The target is a 4-oxalocrotonate tautomerase-like domain-containing protein from Lactobacillaceae.

Target sequence: MPYLRVRIASPKTTVTSQQVAAMLTQLAVDKLGKAGAVAAVDVHFTDPNDWFIGAKSVAETNETSFFVEIKITESTNSRDDKAAFIKSTFENMSQFFPNVSPTSYVVLQDVASDSWGYGGKTQEYRYIAGDAH

Starting minibinder: SPEARRVAREIERLKRRAQALADELEANPNMTDAQYEEGFRAFLNFISAAGDNRGLLTPGQQAEFAAAGEDLRKRLFSLYEKALELMRRARQ

Co-folded model of the target and the binder:
């Protein structure tokens, strides 16, 4: 049950949104124990001229940079799970894209179980009713 | 392995904490939202640890933890409905 937003600025590439979404979904399954079938992934490629690190565009430096944000339910993943997800996401993105800058962020956001959900039900309700993912 | 034994011991601790909090909630006629949420978080910590570490558990441990998780789920669902009823009465 994760929601992911992905923003990427990269030199010319053949990597597709589908490939990125598939990889991140698999990482959420493997590292965070989430159900892939309900993982929602929003992928956006940003113009490198509009992405800045140290006030220089990544177009100028010929780098890839990214921001991966994932929302998960609070109390469902340990510190170790989160560290593994951050490490594996950076490594996999570095395999997909050229010249990945270390200044590329992965953010996990714990959300209180009663403050989000899918299909019109809170995660709190889904967990206690026996239909959580 | 030493890792598997340590992980199983930690999951057992999480199970016992979740069970203790569920016991306290069931015995509390004036259960607050904060108290319920603490019990619910303990339940999530337990089932997530058991599920995520399934490969380090014996089949017997998997079955034991699954049964405890299902029992806790039903208890928390009953408590959730009780909490909704208490809130409804307080608003009248």
């Amino acid at each position: 049950m994760p929601y992911l937003r992905v923003r990427i600025a990269s030199p010319k590439t053949t990597v597709t949104s589908q490939q990125v979404a598939a990889m991140l979904t698999q990482l959420a399954v493997d590292k965070l124990g989430k159900a892939g079938a309900v993982a929602a992934v929003d992928v956006h490629f940003t113009d490198p001229n509009d992405w800045f690190i140290g006030a220089k565009s990544v177009a100028e430096t010929n780098e890839t940079s990214f921001f991966v944000e994932i929302k998960i339910t609070e109390s469902t993943n340990s510190r170790d799970d989160k560290a593994a997800f951050i490490k594996s996401t950076f490594e996999n993105m570095s395999q997909f894209f050229p010249n990945v800058s270390p200044t590329s962020y992965v953010v996990l956001q714990d959300v209180a179980s009663d403050s989000w959900g899918y299909g019109g039900k809170t995660q709190e309700y889904r967990y206690i009713a026996g239909d959580a993912h | 392995s030493p890792e598997a034994r340590r992980v199983a011991r930690e999951i057992e601790r999480l199970k016992r904490r979740a069970q203790a909090l569920a016991d306290e909630l069931e015995a509390n006629p004036n259960m607050t939202d904060a108290q319920y949420e603490e019990g619910f978080r303990a339940f999530l910590n337990f089932i997530s640890a058991a599920g995520d570490n399934r490969g380090l558990l014996t089949p017997g441990q998997q079955a034991e933890f699954a049964a405890a998780g299902e029992d806790l789920r039903k208890r928390l669902f009953s408590l959730y409905e009780k909490a909704l009823e208490l809130m409804r009465r307080a608003r009248q």

Every structure here, and every gain, loss or lack of change in binding, is computed rather than measured.

The first mutant carries D52M, replacing an aspartate on the binder's second helix that sits near the target's Asp81. It is predicted to bind far more tightly than the start and becomes the reference, the design on which further mutations are made. Methionine rests against target Leu32, so it probably both relieves charge repulsion and adds hydrophobic contact.

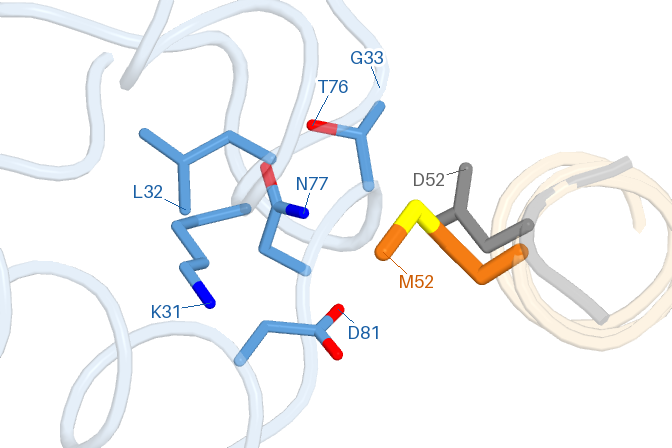
D52M near target Leu32 and Asp81, with the old side chain gray, the new one orange and target residues blue. Here and below, any dashes link polar atoms that lie close in one sampled model; some don't hold up in repeat predictions, and the text doesn't count them.

F43V shrinks a second-helix phenylalanine that only grazes target Tyr127. Predicted affinity falls sharply, and the reference stands. Valine makes no lasting contact, and binder Phe77 loses target Tyr125 and Ala129, suggesting that the ring helps position its neighbors.

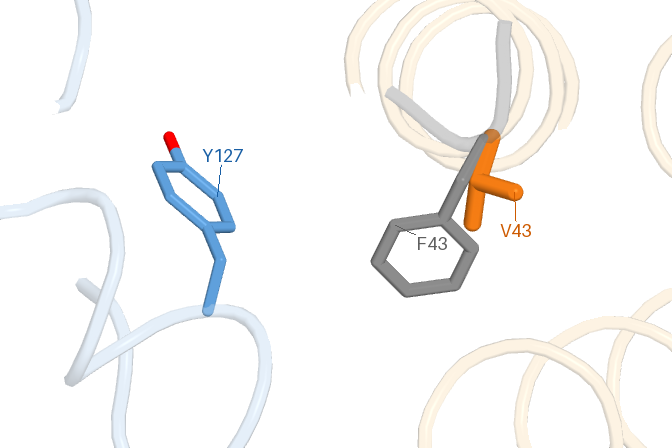
F43V beside target Tyr127.

On the same helix, N45R lengthens a residue that brushes target Ser75. Predicted affinity hardly moves, so the mutation is set aside. Arginine packs against Ser75 and hydrogen-bonds with it, but these contacts bring no evident benefit.

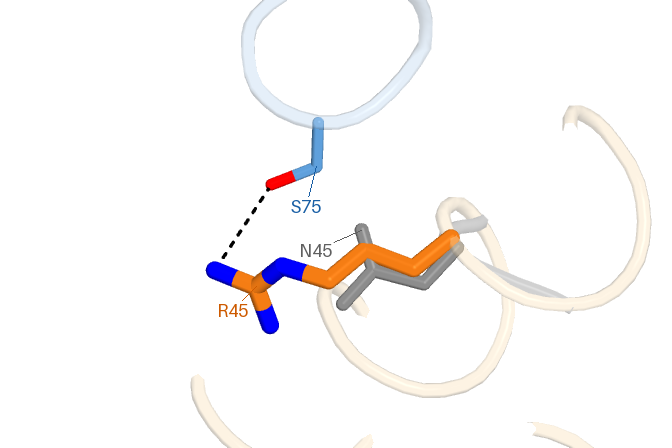
N45R beside target Ser75.

M52R+F77L alters the methionine on target Leu32 and a third-helix ring lying against target Tyr125, Ile128 and Ala129. The pair is expected to reduce affinity greatly and is dropped. Arginine trades the Leu32 contact for a hydrogen bond to the backbone of target Lys31, while leucine keeps only Ile128. Either loss of hydrophobic packing could be responsible.

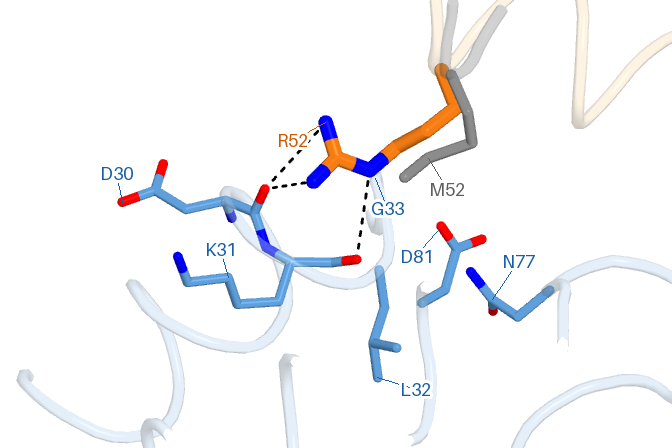
M52R near target Lys31 and Leu32.

F40H+F43Y makes two second-helix rings more polar: Phe40, which meets target Ser113, Glu124, Tyr127 and Ile128, and Phe43, at the edge of Tyr127. By the model, this mutant is far less likely to bind, and it is discarded. It cannot be placed reliably on the target. Burying polar groups may be costly, though neither mutation can be singled out.

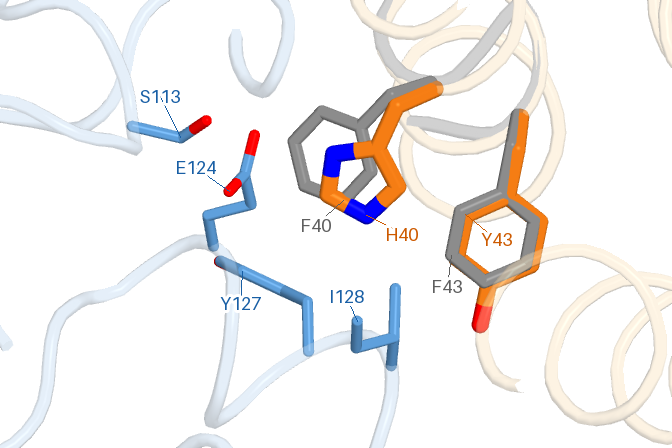
F40H+F43Y laid onto the reference's pose, near target Ser113, Glu124, Tyr127 and Ile128.

F40M swaps that same Phe40 for a flexible, nonpolar chain. Predicted affinity rises, making this the new reference. Methionine retains only target Glu124 and Ile128, while binder Glu37 and Tyr80 gain contact with target Asp114 and Tyr125, respectively. A more pliable side chain may let the surrounding surfaces settle together.

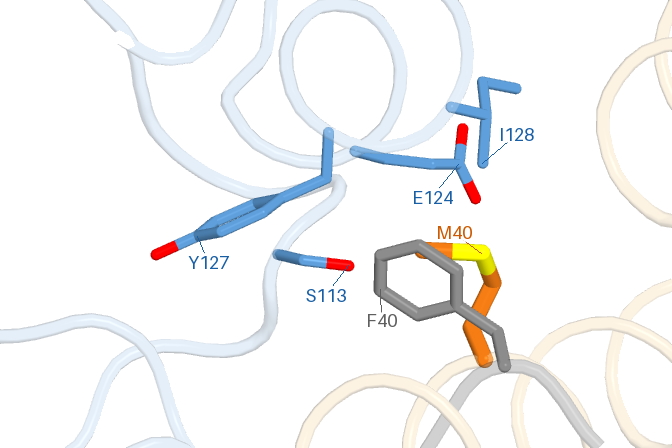
F40M among target Ser113, Glu124, Tyr127 and Ile128.

R41T+L76F changes a second-helix arginine resting on target Glu74 and a third-helix leucine skimming target Ile128. The mutant is predicted to bind more weakly and is not kept. Threonine scarcely reaches target Ser75, and phenylalanine gets no better hold on Ile128. Losing a positive charge near Glu74 is one plausible cause.

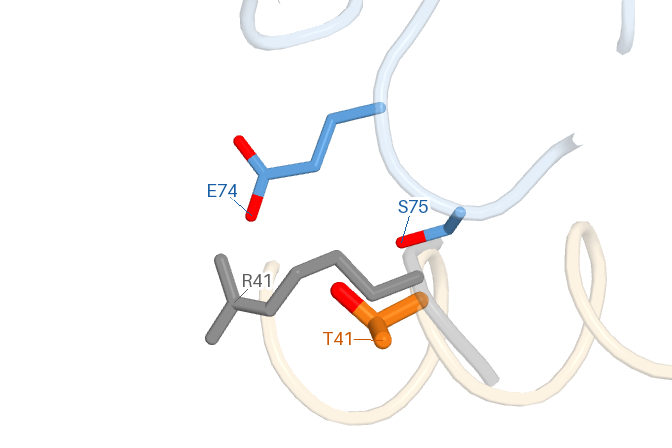
R41T beside target Glu74 and Ser75.

In L44I+R73Q, the second-helix leucine being replaced touches target Tyr127. The third-helix arginine lies against target Ile128 and Gly130 and hydrogen-bonds to the Ile128 backbone. Predicted affinity falls steeply, so both original residues stay. No dependable binding geometry emerges, which could reflect isoleucine's different branching, glutamine's shorter reach, or both.

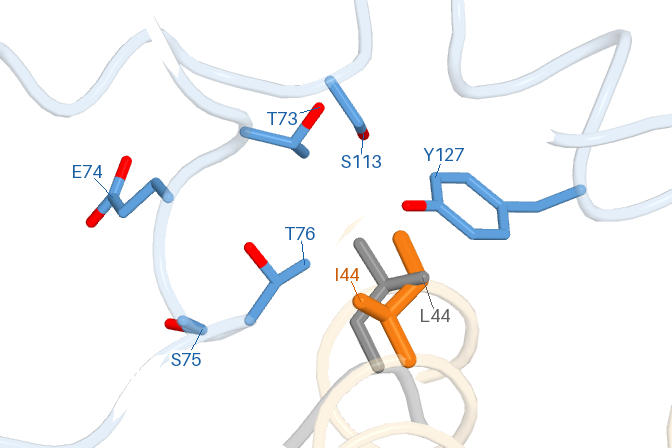
L44I near target Ser75, Thr76 and Tyr127.

N45R+A83L revisits Asn45, which now shares a backbone hydrogen bond with target Ser75, and enlarges a third-helix alanine with no stable target contact. The combination is predicted to boost binding and becomes the reference. Arginine keeps the backbone bond and adds packing against Ser75, leucine stays off the target, and binder Arg73 picks up target Ala129. N45R alone was neutral in an earlier background, so the credit cannot be assigned to either mutation.

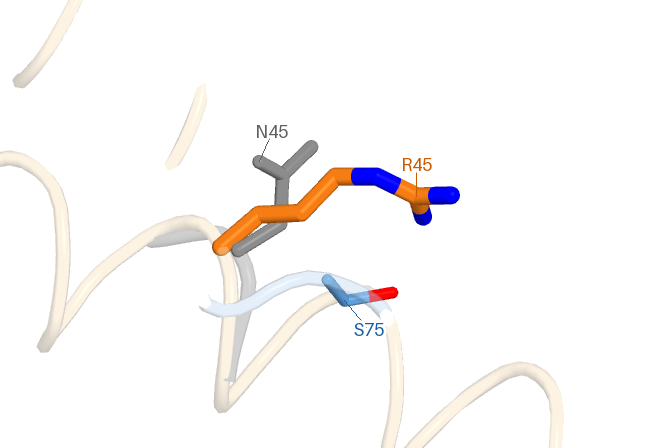
N45R next to target Ser75.

L76M puts methionine where leucine lightly touches target Ile128. Binding is predicted to stay about the same, and the reference is unchanged. Methionine's contact is just as marginal, which may explain the indifference.

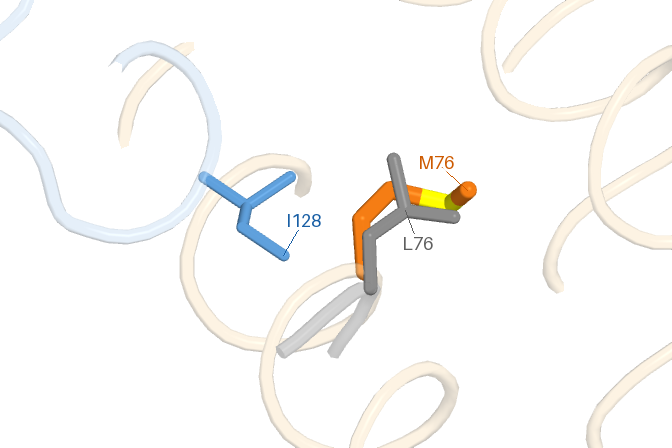
L76M beside target Ile128.

M52T shortens the side chain that leans on target Leu32. This is expected to reduce affinity, so methionine stays. Threonine only brushes target Asp81 and seems too short to pack against the leucine.

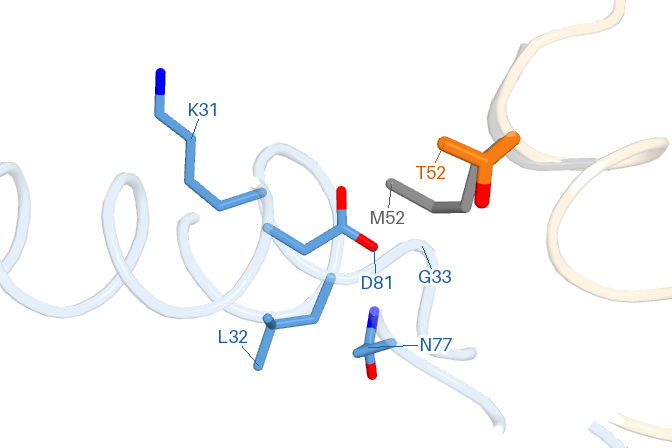
M52T near target Leu32 and Asp81.

E37K+R41E reverses two second-helix charges: Glu37, close to the target's acidic Asp114 and Glu124, and Arg41, against target Glu74 and Ser75. Predicted affinity holds level, and the pair is not adopted. Lysine grazes Asp114, while the new glutamate sits near Glu74, so one repulsion may simply replace another.

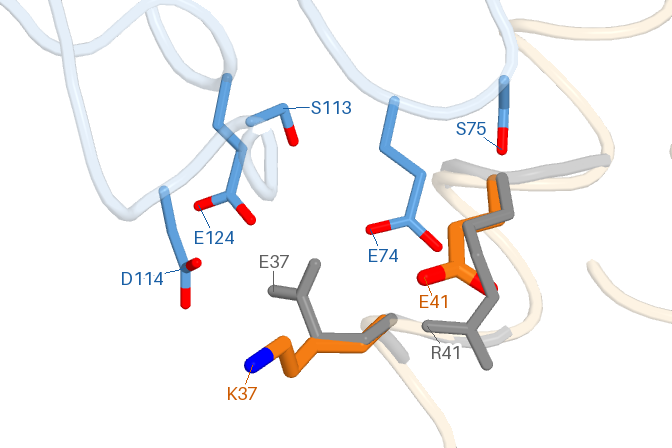
E37K+R41E near target Glu74, Ser75, Asp114 and Glu124.

R41Y substitutes an aromatic ring for the arginine on target Glu74 and Ser75. The model rates this mutant less likely to bind, and arginine is retained. Tyrosine preserves both contacts and even hydrogen-bonds to the backbone of target Ser113, so the contacts do not explain the decline. The lost positive charge may matter, and the previous mutant's lysine could have offset a similar loss.

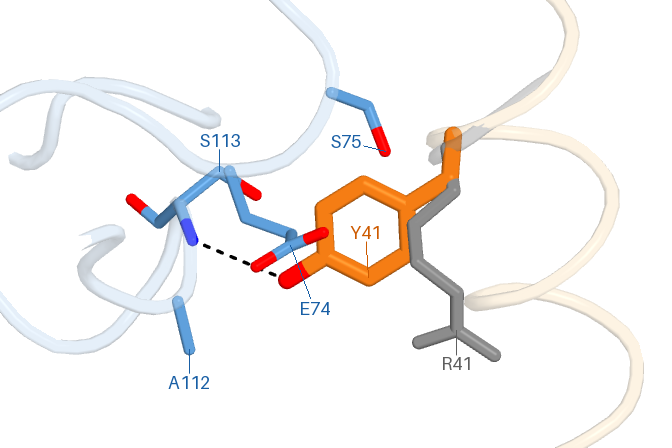
R41Y among target Glu74, Ser75 and Ser113.

Y36V+L44T replaces a second-helix tyrosine at the fringe of target Glu124 and Ile128, along with the leucine now nestled against target Ser75, Thr76 and Tyr127. The mutant is predicted to bind much more weakly and is dropped. Valine has no lasting contact, while threonine keeps Tyr127 and hydrogen-bonds to Ser75 but loses Thr76. Both new residues are smaller and branch near the backbone, which may hurt packing and helix stability.

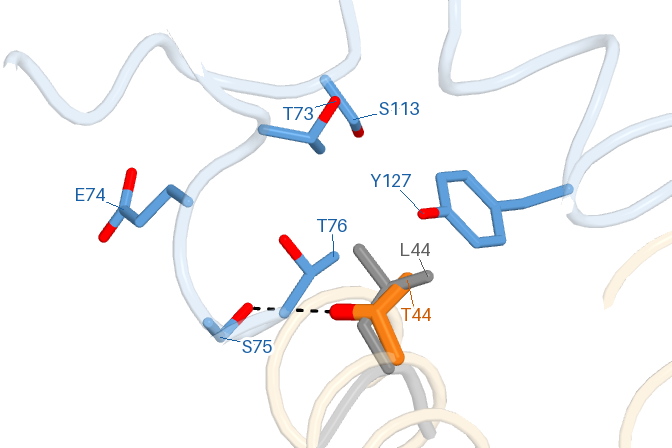
L44T among target Ser75, Thr76 and Tyr127.

R16A trims a first-helix arginine that has no consistent contact with the target. The predicted effect is neutral, and the reference stands. Alanine makes no contact either, as befits a position away from the interface.

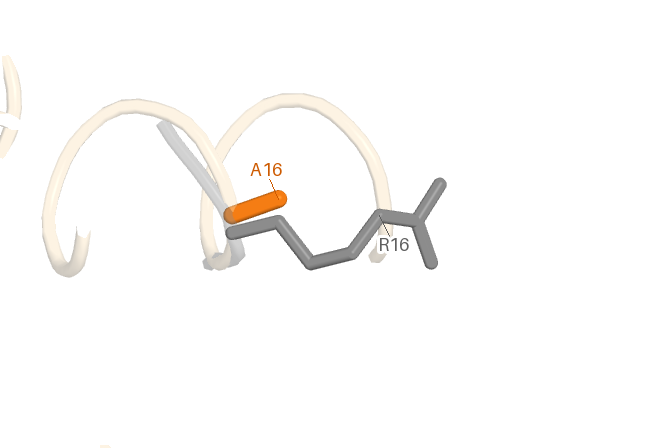
R16A, with no target residue close enough to be drawn.

F43L tries leucine in place of the ring that grazes target Tyr127. It is predicted to diminish binding severely, so phenylalanine remains. Leucine just reaches target Ile128, while binder Arg41 loses target Glu74 and Ser75, and binder Arg73 loses target Ala129. As with valine, the disruption elsewhere suggests that Phe43 supports the binding face.

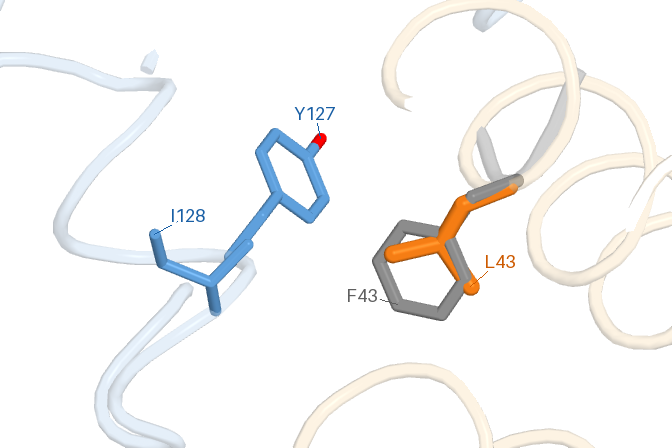
F43L near target Tyr127 and Ile128.

M52D exchanges the methionine on target Leu32 for the original aspartate. Predicted affinity falls, and the reversion is rejected. The Leu32 contact disappears and a negative charge again sits near target Asp81, supporting the reading of the first mutant.

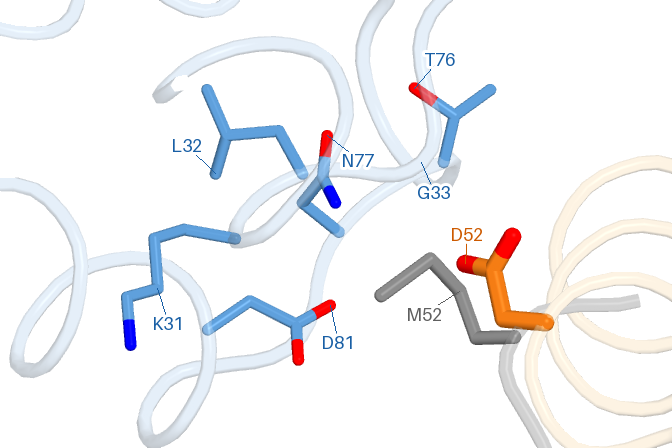
M52D near target Leu32 and Asp81.

R73L removes the arginine that lies along target Ile128, Ala129 and Gly130 and hydrogen-bonds to the Ile128 backbone. By the model, the mutant is much less likely to bind, and it is not kept. Its placement on the target is uncertain, possibly because leucine's side chain cannot donate that hydrogen bond.

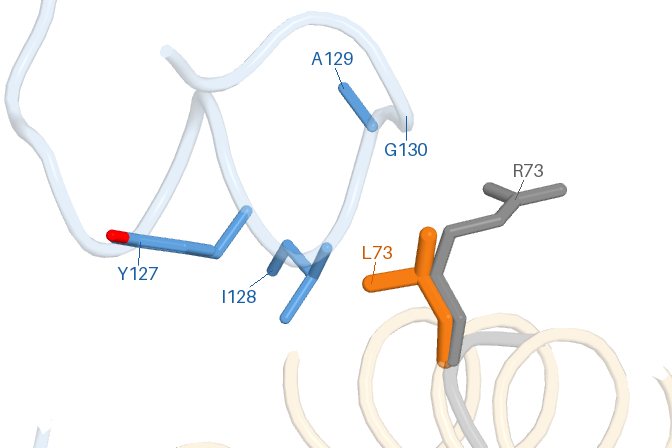
R73L laid onto the reference's pose, near target Ile128, Ala129 and Gly130.

R73E gives the same backbone-binding position a negative charge. Predicted affinity falls a long way, leaving the reference in place. Again the model finds no convincing arrangement. Glutamate is polar but cannot donate the bond either, so arginine's reach and hydrogen-bond donors both seem important.

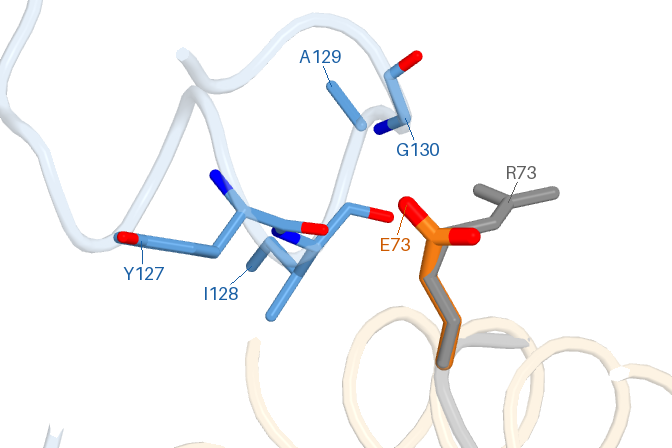
R73E laid onto the reference's pose, near target Ile128, Ala129 and Gly130.

The best design overall carries F40M+N45R+D52M+A83L and is predicted to bind far more tightly than the start.

Final sequence: SPEARRVAREIERLKRRAQALADELEANPNMTDAQYEEGMRAFLRFISAAGMNRGLLTPGQQAEFAAAGEDLRKRLFSLYEKLLELMRRARQ

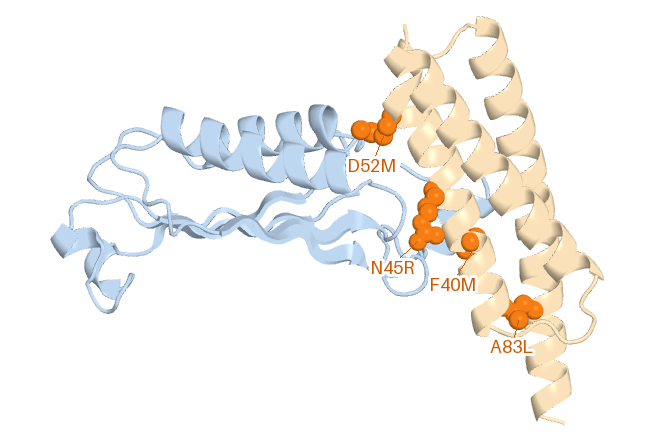
The final complex, with the target pale blue, the binder pale orange and side chains that differ from the start as orange spheres.

The predictions favor a binder whose second and third helices cover the target's Tyr127 and Ile128 with nonpolar side chains. Binder Met40, Leu44, Ile47, Phe77 and Tyr80 form that surface, with methionine preferred to phenylalanine at 40 and Phe43 apparently bracing it. Position 52 does best with a long hydrophobic chain that reaches target Leu32, and position 73 with an arginine that bonds to the target's Ile128 backbone. Beside target Glu74 and Ser75, arginine is favored at binder position 41 and, less certainly, at 45.

The changes to avoid are an acidic or short polar residue at 52, a smaller aliphatic residue at 43, and the loss of Arg73. An extra hydrogen bond is not enough to raise predicted affinity here, and a residue that hardly meets the target may still be worth keeping.